Nanobody variants against an IPT/TIG domain-containing protein

This site asks a binder to cover nonpolar side chains that lie among polar and charged ones, across a mixture of strands and loops. Burying the former is usually favorable, but any polar group covered along with them needs a partner to replace the water it loses. The target is an IPT/TIG domain-containing protein from a Gemmatimonadota bacterium, possibly a single domain of it, and the binder is a 125-residue nanobody. All structures and binding outcomes here are computed by a model, and none has been measured.

Target sequence: MPGSYALKSFCSGTKPDRAGTSGNNITITGTNAIGNFSASVTSQGITTNYSGTYSTTPPDGITVHLTSPLPTDLVGTYRLRNDSLAVSGTVAGQRLSLVGTRVP

Starting nanobody: DVQLVESGGGLVQPGGSLRLSCAASGRLFRFTTMGWFRQAPGKAREFVVAINLKGETKDAVSLEGRFTISRDNAKNTVYLQINSLRPEDTAVYYCASFSFITTVIPEREENYDYWGQGTLVTVSS

This is the structural model for those sequences.
């Protein structure tokens, strides 16, 4: 799971995909089981830096602990293949999903 | 998946005060930036004040602090307190929502994703 990813898709509930803007990235450190992440996401000229931790449970469970800009948890599932990381789950009952592709 | 409904507009006298409300739908309300805009007849819609997920606020400097925003996350409601009303405050007031999880407070209407229908405030001259 560790690596640098370009964010290719981000969806929240029924809203349109917000990741269509270029330049968005995610950096993950640690192992497939536990680690840290940081991300820089720009939407409509507004750039936000996110950071936190994650942990996984077999076979495909993930918990993401966002710490900045505000503490909150996403509980869901992940899929990791070759160049692609997909995460989907819920925050306070609202569905969220993202797709990132590995950057060389 | 956010609906916004403003209320509390009406006719008021100069120097008076008015409190507008905006009821919001959606489970992620506490993570949103909520803002108030206004549009006077024949003019562009302009930024008034906004509040982020941490309760930090930003207001338009030209309004001299007469406009105060607050939020009640338990009621999914944001409020606009307007004090020392002047005839130039006559406008349709719009509630708006920026659903990106951020502390940055945008002032441009293009940043806001969801909008209410507006409520008319008329200040008599």

Residues are numbered sequentially along each chain, not by an antibody scheme. At the start, the nanobody's CDR3 lies across target strand residues including I46, T48 and Y50, and reaches K15 and R18 in a loop. CDR1 and CDR2 meet at target L70, and CDR1 also touches T72, V91 and Q94. Every mutation is made in the nanobody and compared with the baseline, the best design up to that point.

When it comes to F100I in CDR3, predicted binding stays about where it was. The phenylalanine rests against target V41, S43 and Y50, whereas isoleucine only grazes S43, Q44 and Y50. Nanobody Y114 also loses contact with target K15. Those losses carry no clear cost, which suggests that the ring is not essential here. The starting design remains the baseline.

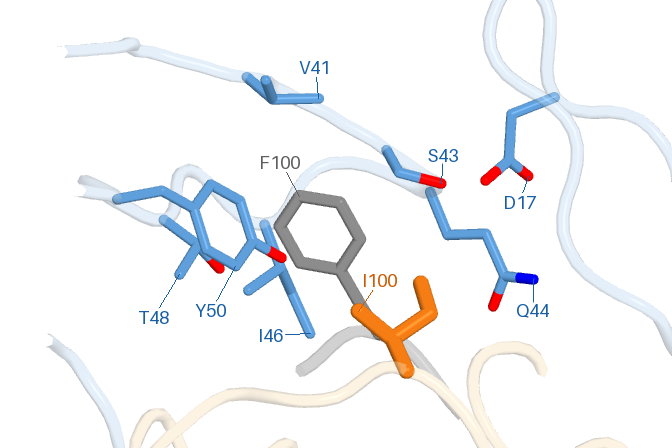
F100I near target V41, S43, Q44 and Y50, with the old side chain in gray, the new one in orange and target residues in blue. The close-ups each come from a single predicted structure, whose polar contacts are dashed; the text goes by what most predictions agree on, which may be fewer bonds.

Following I101L, also in CDR3, the nanobody is expected to bind about as tightly as the baseline. Both residues make a backbone hydrogen bond to target Y50, but leucine gives up the packing against that tyrosine. Nanobody F100 loses its V41 and Y50 contacts, while nanobody S99 gains a backbone hydrogen bond to target Q94. Gains and losses may roughly cancel, and I101 stays.

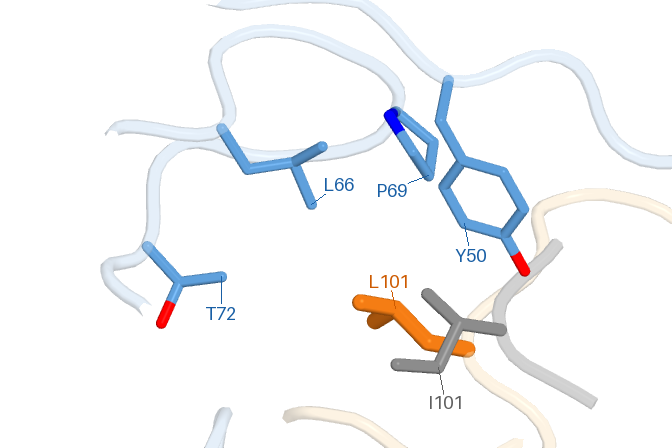
I101L with target Y50, L66, P69 and T72.

Against the target, T103D in CDR3 makes for a better predicted binder. Threonine hardly reaches target P69, but aspartate sits against it, and K54 in the nanobody's CDR2 now does too. Proline offers no charge to pair with, so the gain may come from how the two loops settle around it. T103D is carried into the baseline.

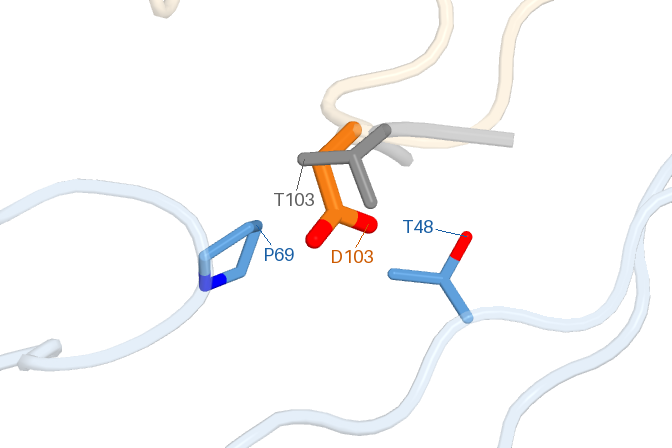
T103D beside target T48 and P69.

With F31W in CDR1, modelled binding is essentially unchanged. Tryptophan keeps the phenylalanine's contacts with target L70 and T72 and extends to A92. There appears to be room for the larger ring but little reward for it, so F31 is retained.

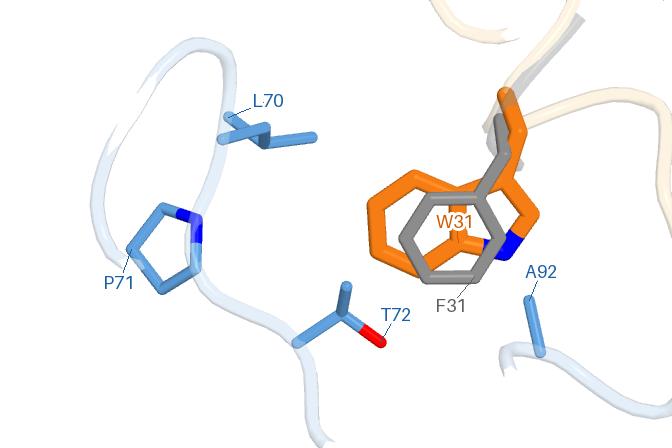
F31W among target L70, P71, T72 and A92.

Following F100I, this time on the baseline containing D103, the nanobody is predicted to bind about as well as before. Phenylalanine here contacts target S43, and isoleucine contacts Q44 instead, while nanobody L28 picks up target A92. As in the starting design, either hydrophobic side chain seems to serve. F100 stays.

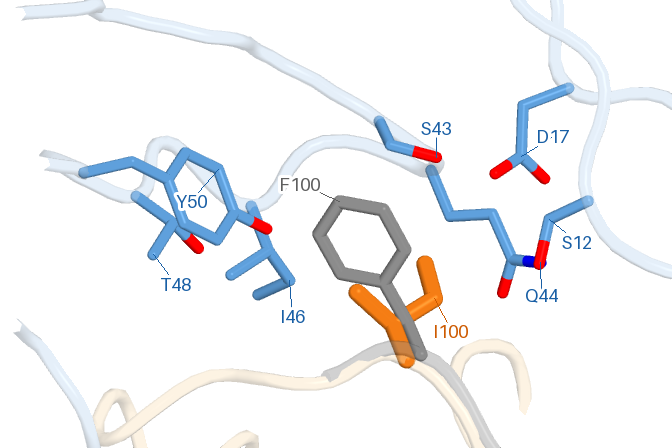
F100I with target S43, Q44, I46 and Y50.

N111H in CDR3 makes for a binder of much the same predicted strength. Asparagine hydrogen-bonds to the backbone of target Q44, and histidine preserves that bond while laying its ring against Q44 and I46. The shared hydrogen bond may matter more than the added surface. The baseline keeps N111.

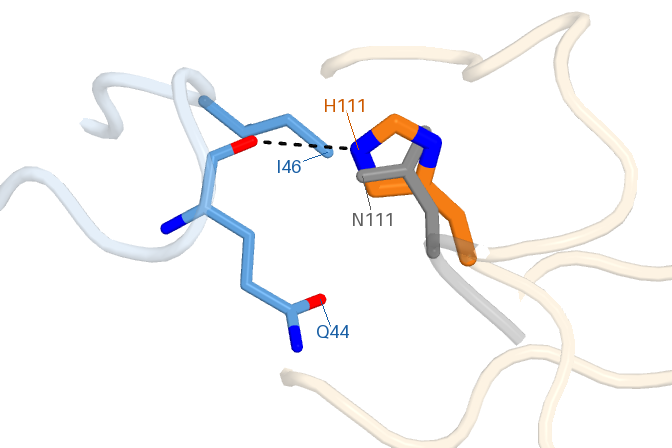
N111H next to target Q44 and I46.

When it comes to F98L in CDR3, computed binding gets better. Phenylalanine presses against target I46, which leucine only brushes, so the direct contact does not account for the gain. Elsewhere, nanobody S99 now contacts target K15 and hydrogen-bonds to R18, and the backbones of nanobody L28 and target A92 form a hydrogen bond. A smaller side chain may let the loops seat more comfortably. F98L joins T103D in the baseline.

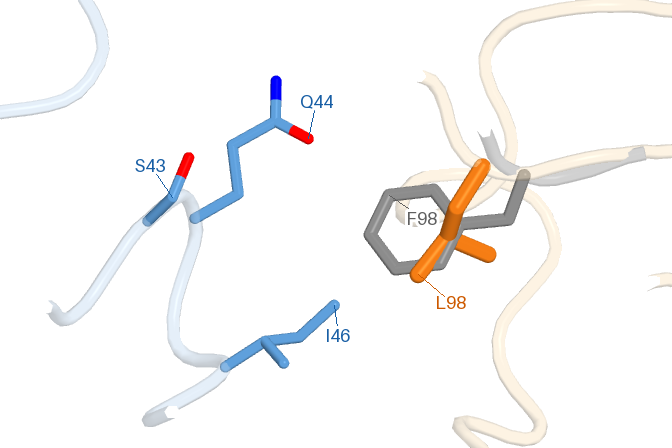
F98L near target S43, Q44 and I46.

Following P106Y in CDR3, the nanobody is predicted to bind far less tightly. Both proline and tyrosine contact target I46, but three interactions elsewhere disappear: nanobody R27 with target G93, K54 with P69, and the hydrogen bond from S99 to R18. Proline restricts the backbone, so a bulky, more flexible replacement plausibly disturbs the shape of CDR3. P106 is kept.

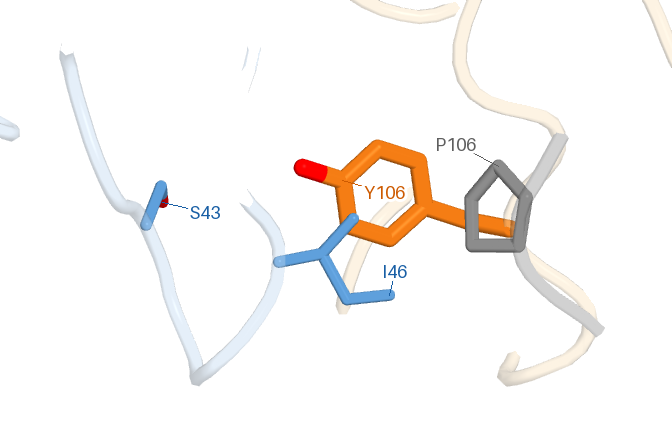
P106Y with target S43 and I46.

D103I makes for a binder that the model rates about level with the baseline. Isoleucine has only a slight contact with target P69, and nanobody K54 loses that proline as well. Meanwhile nanobody D1 hydrogen-bonds to the backbone of target T14, and Y114 to target Q94. Since an uncharged side chain does as well, a negative charge does not seem to be required at 103. The aspartate stays.

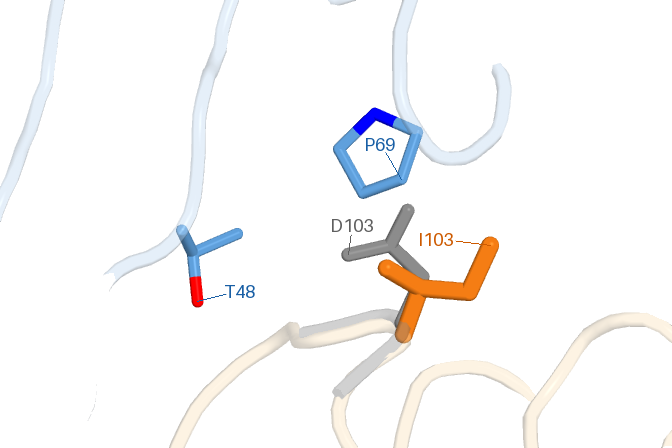
D103I beside target T48 and P69.

As for D103E, predicted binding again holds roughly steady. The longer acid only skims target T48 and P69, in place of aspartate's closer fit to P69. Nanobody K54 leaves P69 and S99 loses its bond to target R18, while D1 reaches target T14 and Y114 bonds to Q94. Close packing on the proline is apparently dispensable, at least when other contacts form. The baseline is unchanged.

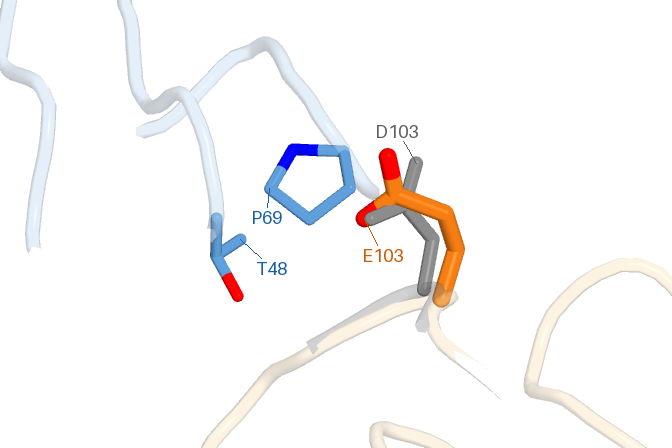
D103E beside target T48 and P69.

Following V104N in CDR3, the nanobody is expected to hold the target about as tightly as the baseline does. Asparagine keeps valine's contact with target I46 and adds a hydrogen bond to the backbone of T47, while nanobody R27 loses target G93. The new bond may only repay the cost of taking an amide out of water. V104 remains.

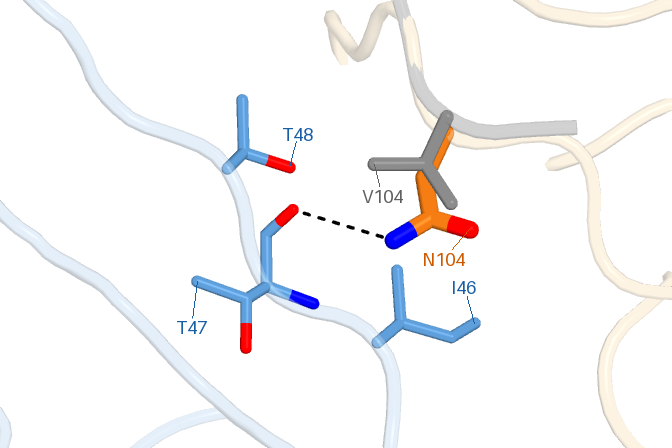
V104N with target I46, T47 and T48.

Against the target, L53F in CDR2 makes for a similar predicted binder. Leucine and phenylalanine both lie against target P69 and L70, a nonpolar patch that suits either. Nanobody K54 loses P69, and Y114 gains a hydrogen bond to target Q94. The mutation is not carried forward.

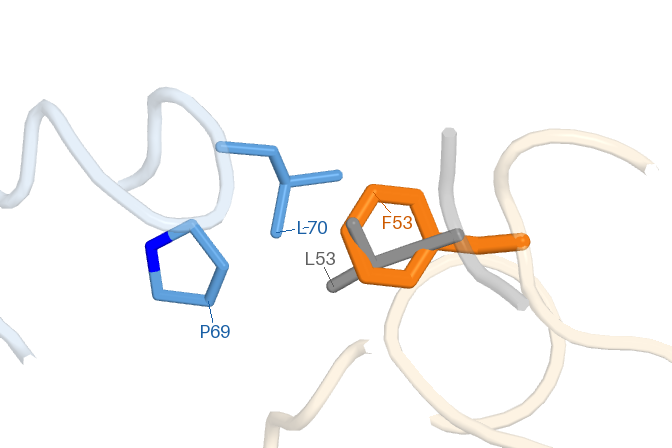
L53F at target P69 and L70.

When it comes to L28F in CDR1, modelled binding improves. Both side chains contact target Q94, and the backbone hydrogen bond to A92 is lost, as is the bond from nanobody S99 to target R18. In exchange, the S99 backbone bonds to Q94 and nanobody F100 reaches target F10. The ring may fit better against the glutamine and help position CDR3, although the contacts show a trade more than a simple gain. L28F enters the baseline alongside F98L and T103D.

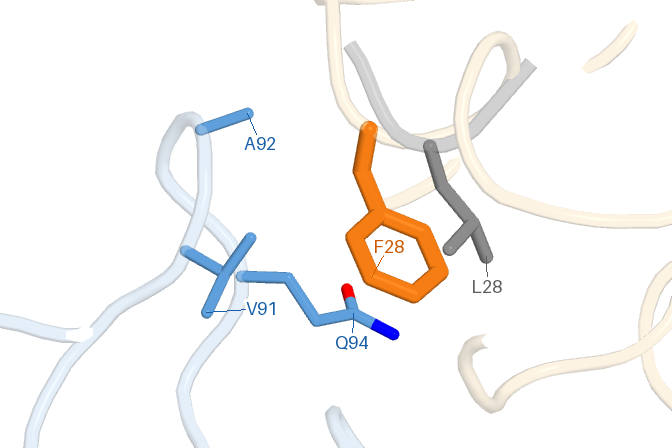
L28F near target V91, A92 and Q94.

Following T102G in CDR3, the nanobody is predicted to bind less tightly. Threonine both hydrogen-bonds to target T48 and nestles against it, whereas glycine makes only glancing contact with T48 and P69. Nanobody F100 also loses target I46, and S99 its bond to Q94. Removing the side chain takes away a well-matched polar partner and probably loosens the loop too. T102 is retained.

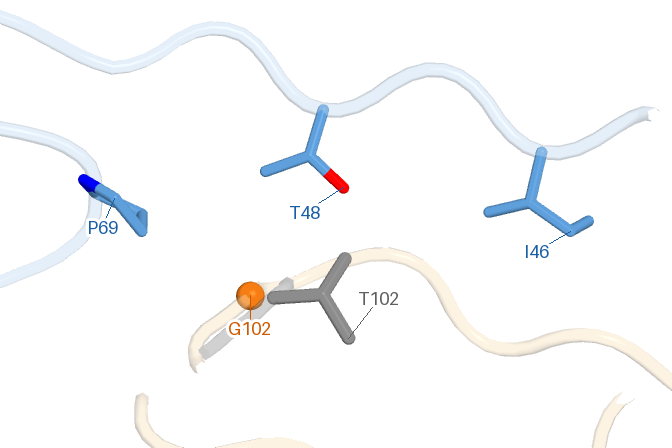
T102G with target I46, T48 and P69.

L53Y makes for a worse binder in the model. Tyrosine keeps leucine's contacts with target P69 and L70 and adds a hydrogen bond to the P69 backbone. However, nanobody I101 leaves target Y50 and P69 for L70, and S99 loses its bond to Q94, even as nanobody R108 and E110 form bonds to target Q44. Phenylalanine is tolerated here on an earlier baseline, so the hydroxyl may be what shifts the fit unfavorably. L53 stays.

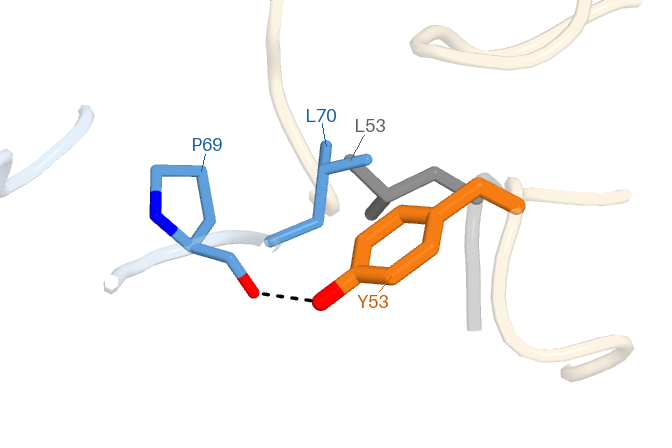
L53Y at target P69 and L70.

With F28T, predicted binding gets worse. The small threonine gives up the ring's contact with target Q94 and only just reaches A92. Nanobody R27 gains a hydrogen bond to Q94, but S99 loses its backbone bond to target S12 and F100 loses F10. This fits the idea that a large nonpolar residue at 28 supports the neighboring CDR3 contacts, and F28 is kept.

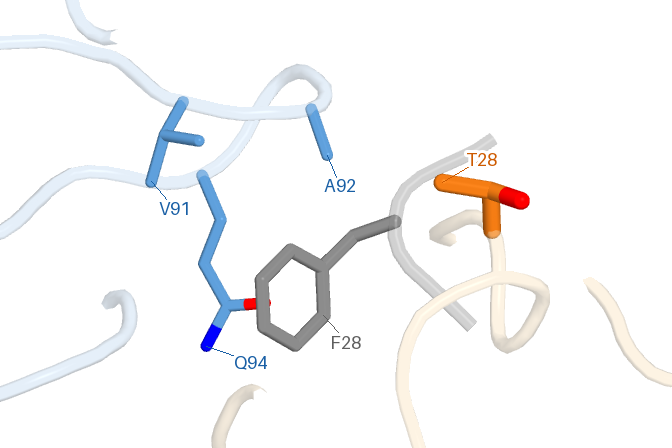
F28T near target V91, A92 and Q94.

Following F28H, the nanobody is expected to bind less tightly than the baseline. Histidine still lies against target Q94, yet nanobody S99 loses its backbone bonds to both S12 and Q94, and F100 loses target F10. New contacts between nanobody D1 and target T14 do not make up the difference. A smaller, more polar ring appears to be a poor substitute, so F28 remains.

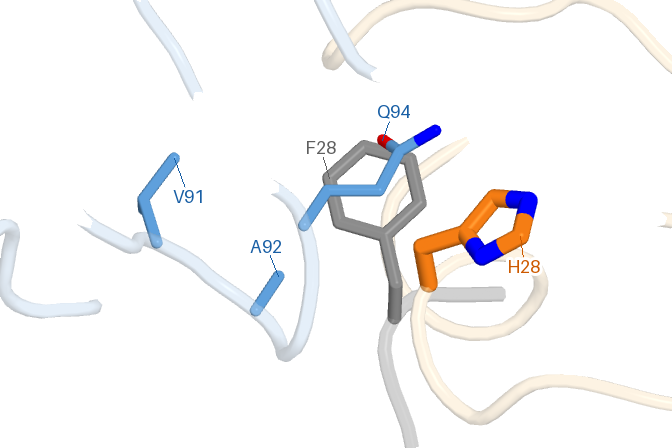
F28H near target V91, A92 and Q94.

Against the target, D103S makes for a weaker predicted binder. Serine scarcely contacts target P69, and nanobody D1 gains a contact with target T14. Isoleucine and glutamate also loosen the P69 contact without a clear penalty on an earlier baseline, so the contacts alone do not explain this result. D103 stays.

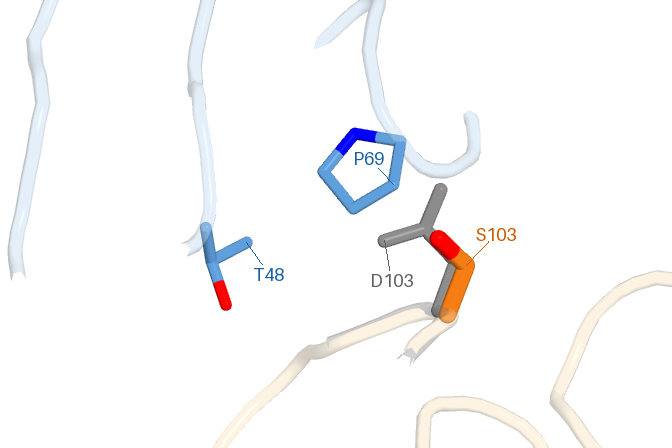
D103S beside target T48 and P69.

The best design overall carries L28F, F98L and T103D. It is predicted to bind far better than the starting nanobody, and the model is confident about its interface.

Final nanobody: DVQLVESGGGLVQPGGSLRLSCAASGRFFRFTTMGWFRQAPGKAREFVVAINLKGETKDAVSLEGRFTISRDNAKNTVYLQINSLRPEDTAVYYCASLSFITDVIPEREENYDYWGQGTLVTVSS

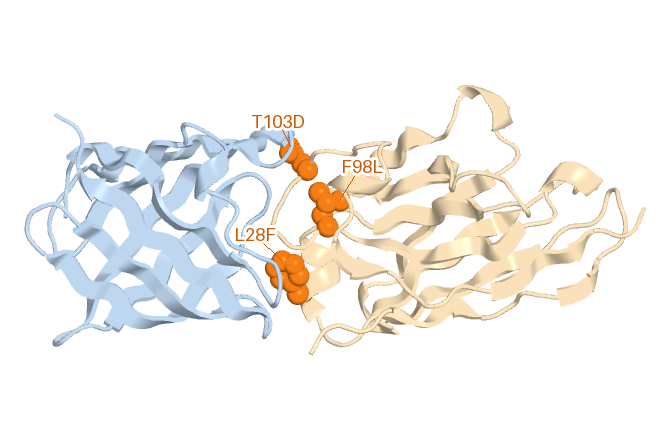
The whole final complex, with the target in pale blue, the nanobody in pale orange and the side chains of L28F, F98L and T103D as orange spheres.

For this target, the predictions favor a CDR3 that combines hydrophobic cover with specific hydrogen bonds. Nanobody F100, V104 and P106 gather around target I46, while I101 covers target Y50, L66, P69 and V91 and bonds to Y50 through its backbone. Nanobody T102 pairs with target T48, the S99 backbone with S12 and Q94, and N111 with the Q44 backbone. Nanobody D113 forms a salt bridge with target R18, though it is never varied. Within this loop the model prefers leucine to phenylalanine at 98 and aspartate to threonine or serine at 103, where glutamate and isoleucine do about as well as aspartate. Positions 100, 101, 104 and 111 tolerate the replacements tried.

In the other loops, the predictions favor phenylalanine at nanobody 28 against target Q94, an aromatic residue at 31 against L70 and T72, and leucine or phenylalanine at 53 against P69 and L70. They argue against threonine or histidine at 28, tyrosine at 53, glycine at 102 and, most strongly, tyrosine in place of P106. An extra local contact or hydrogen bond often brings no predicted benefit, so a mutation is best judged by what happens across the whole interface.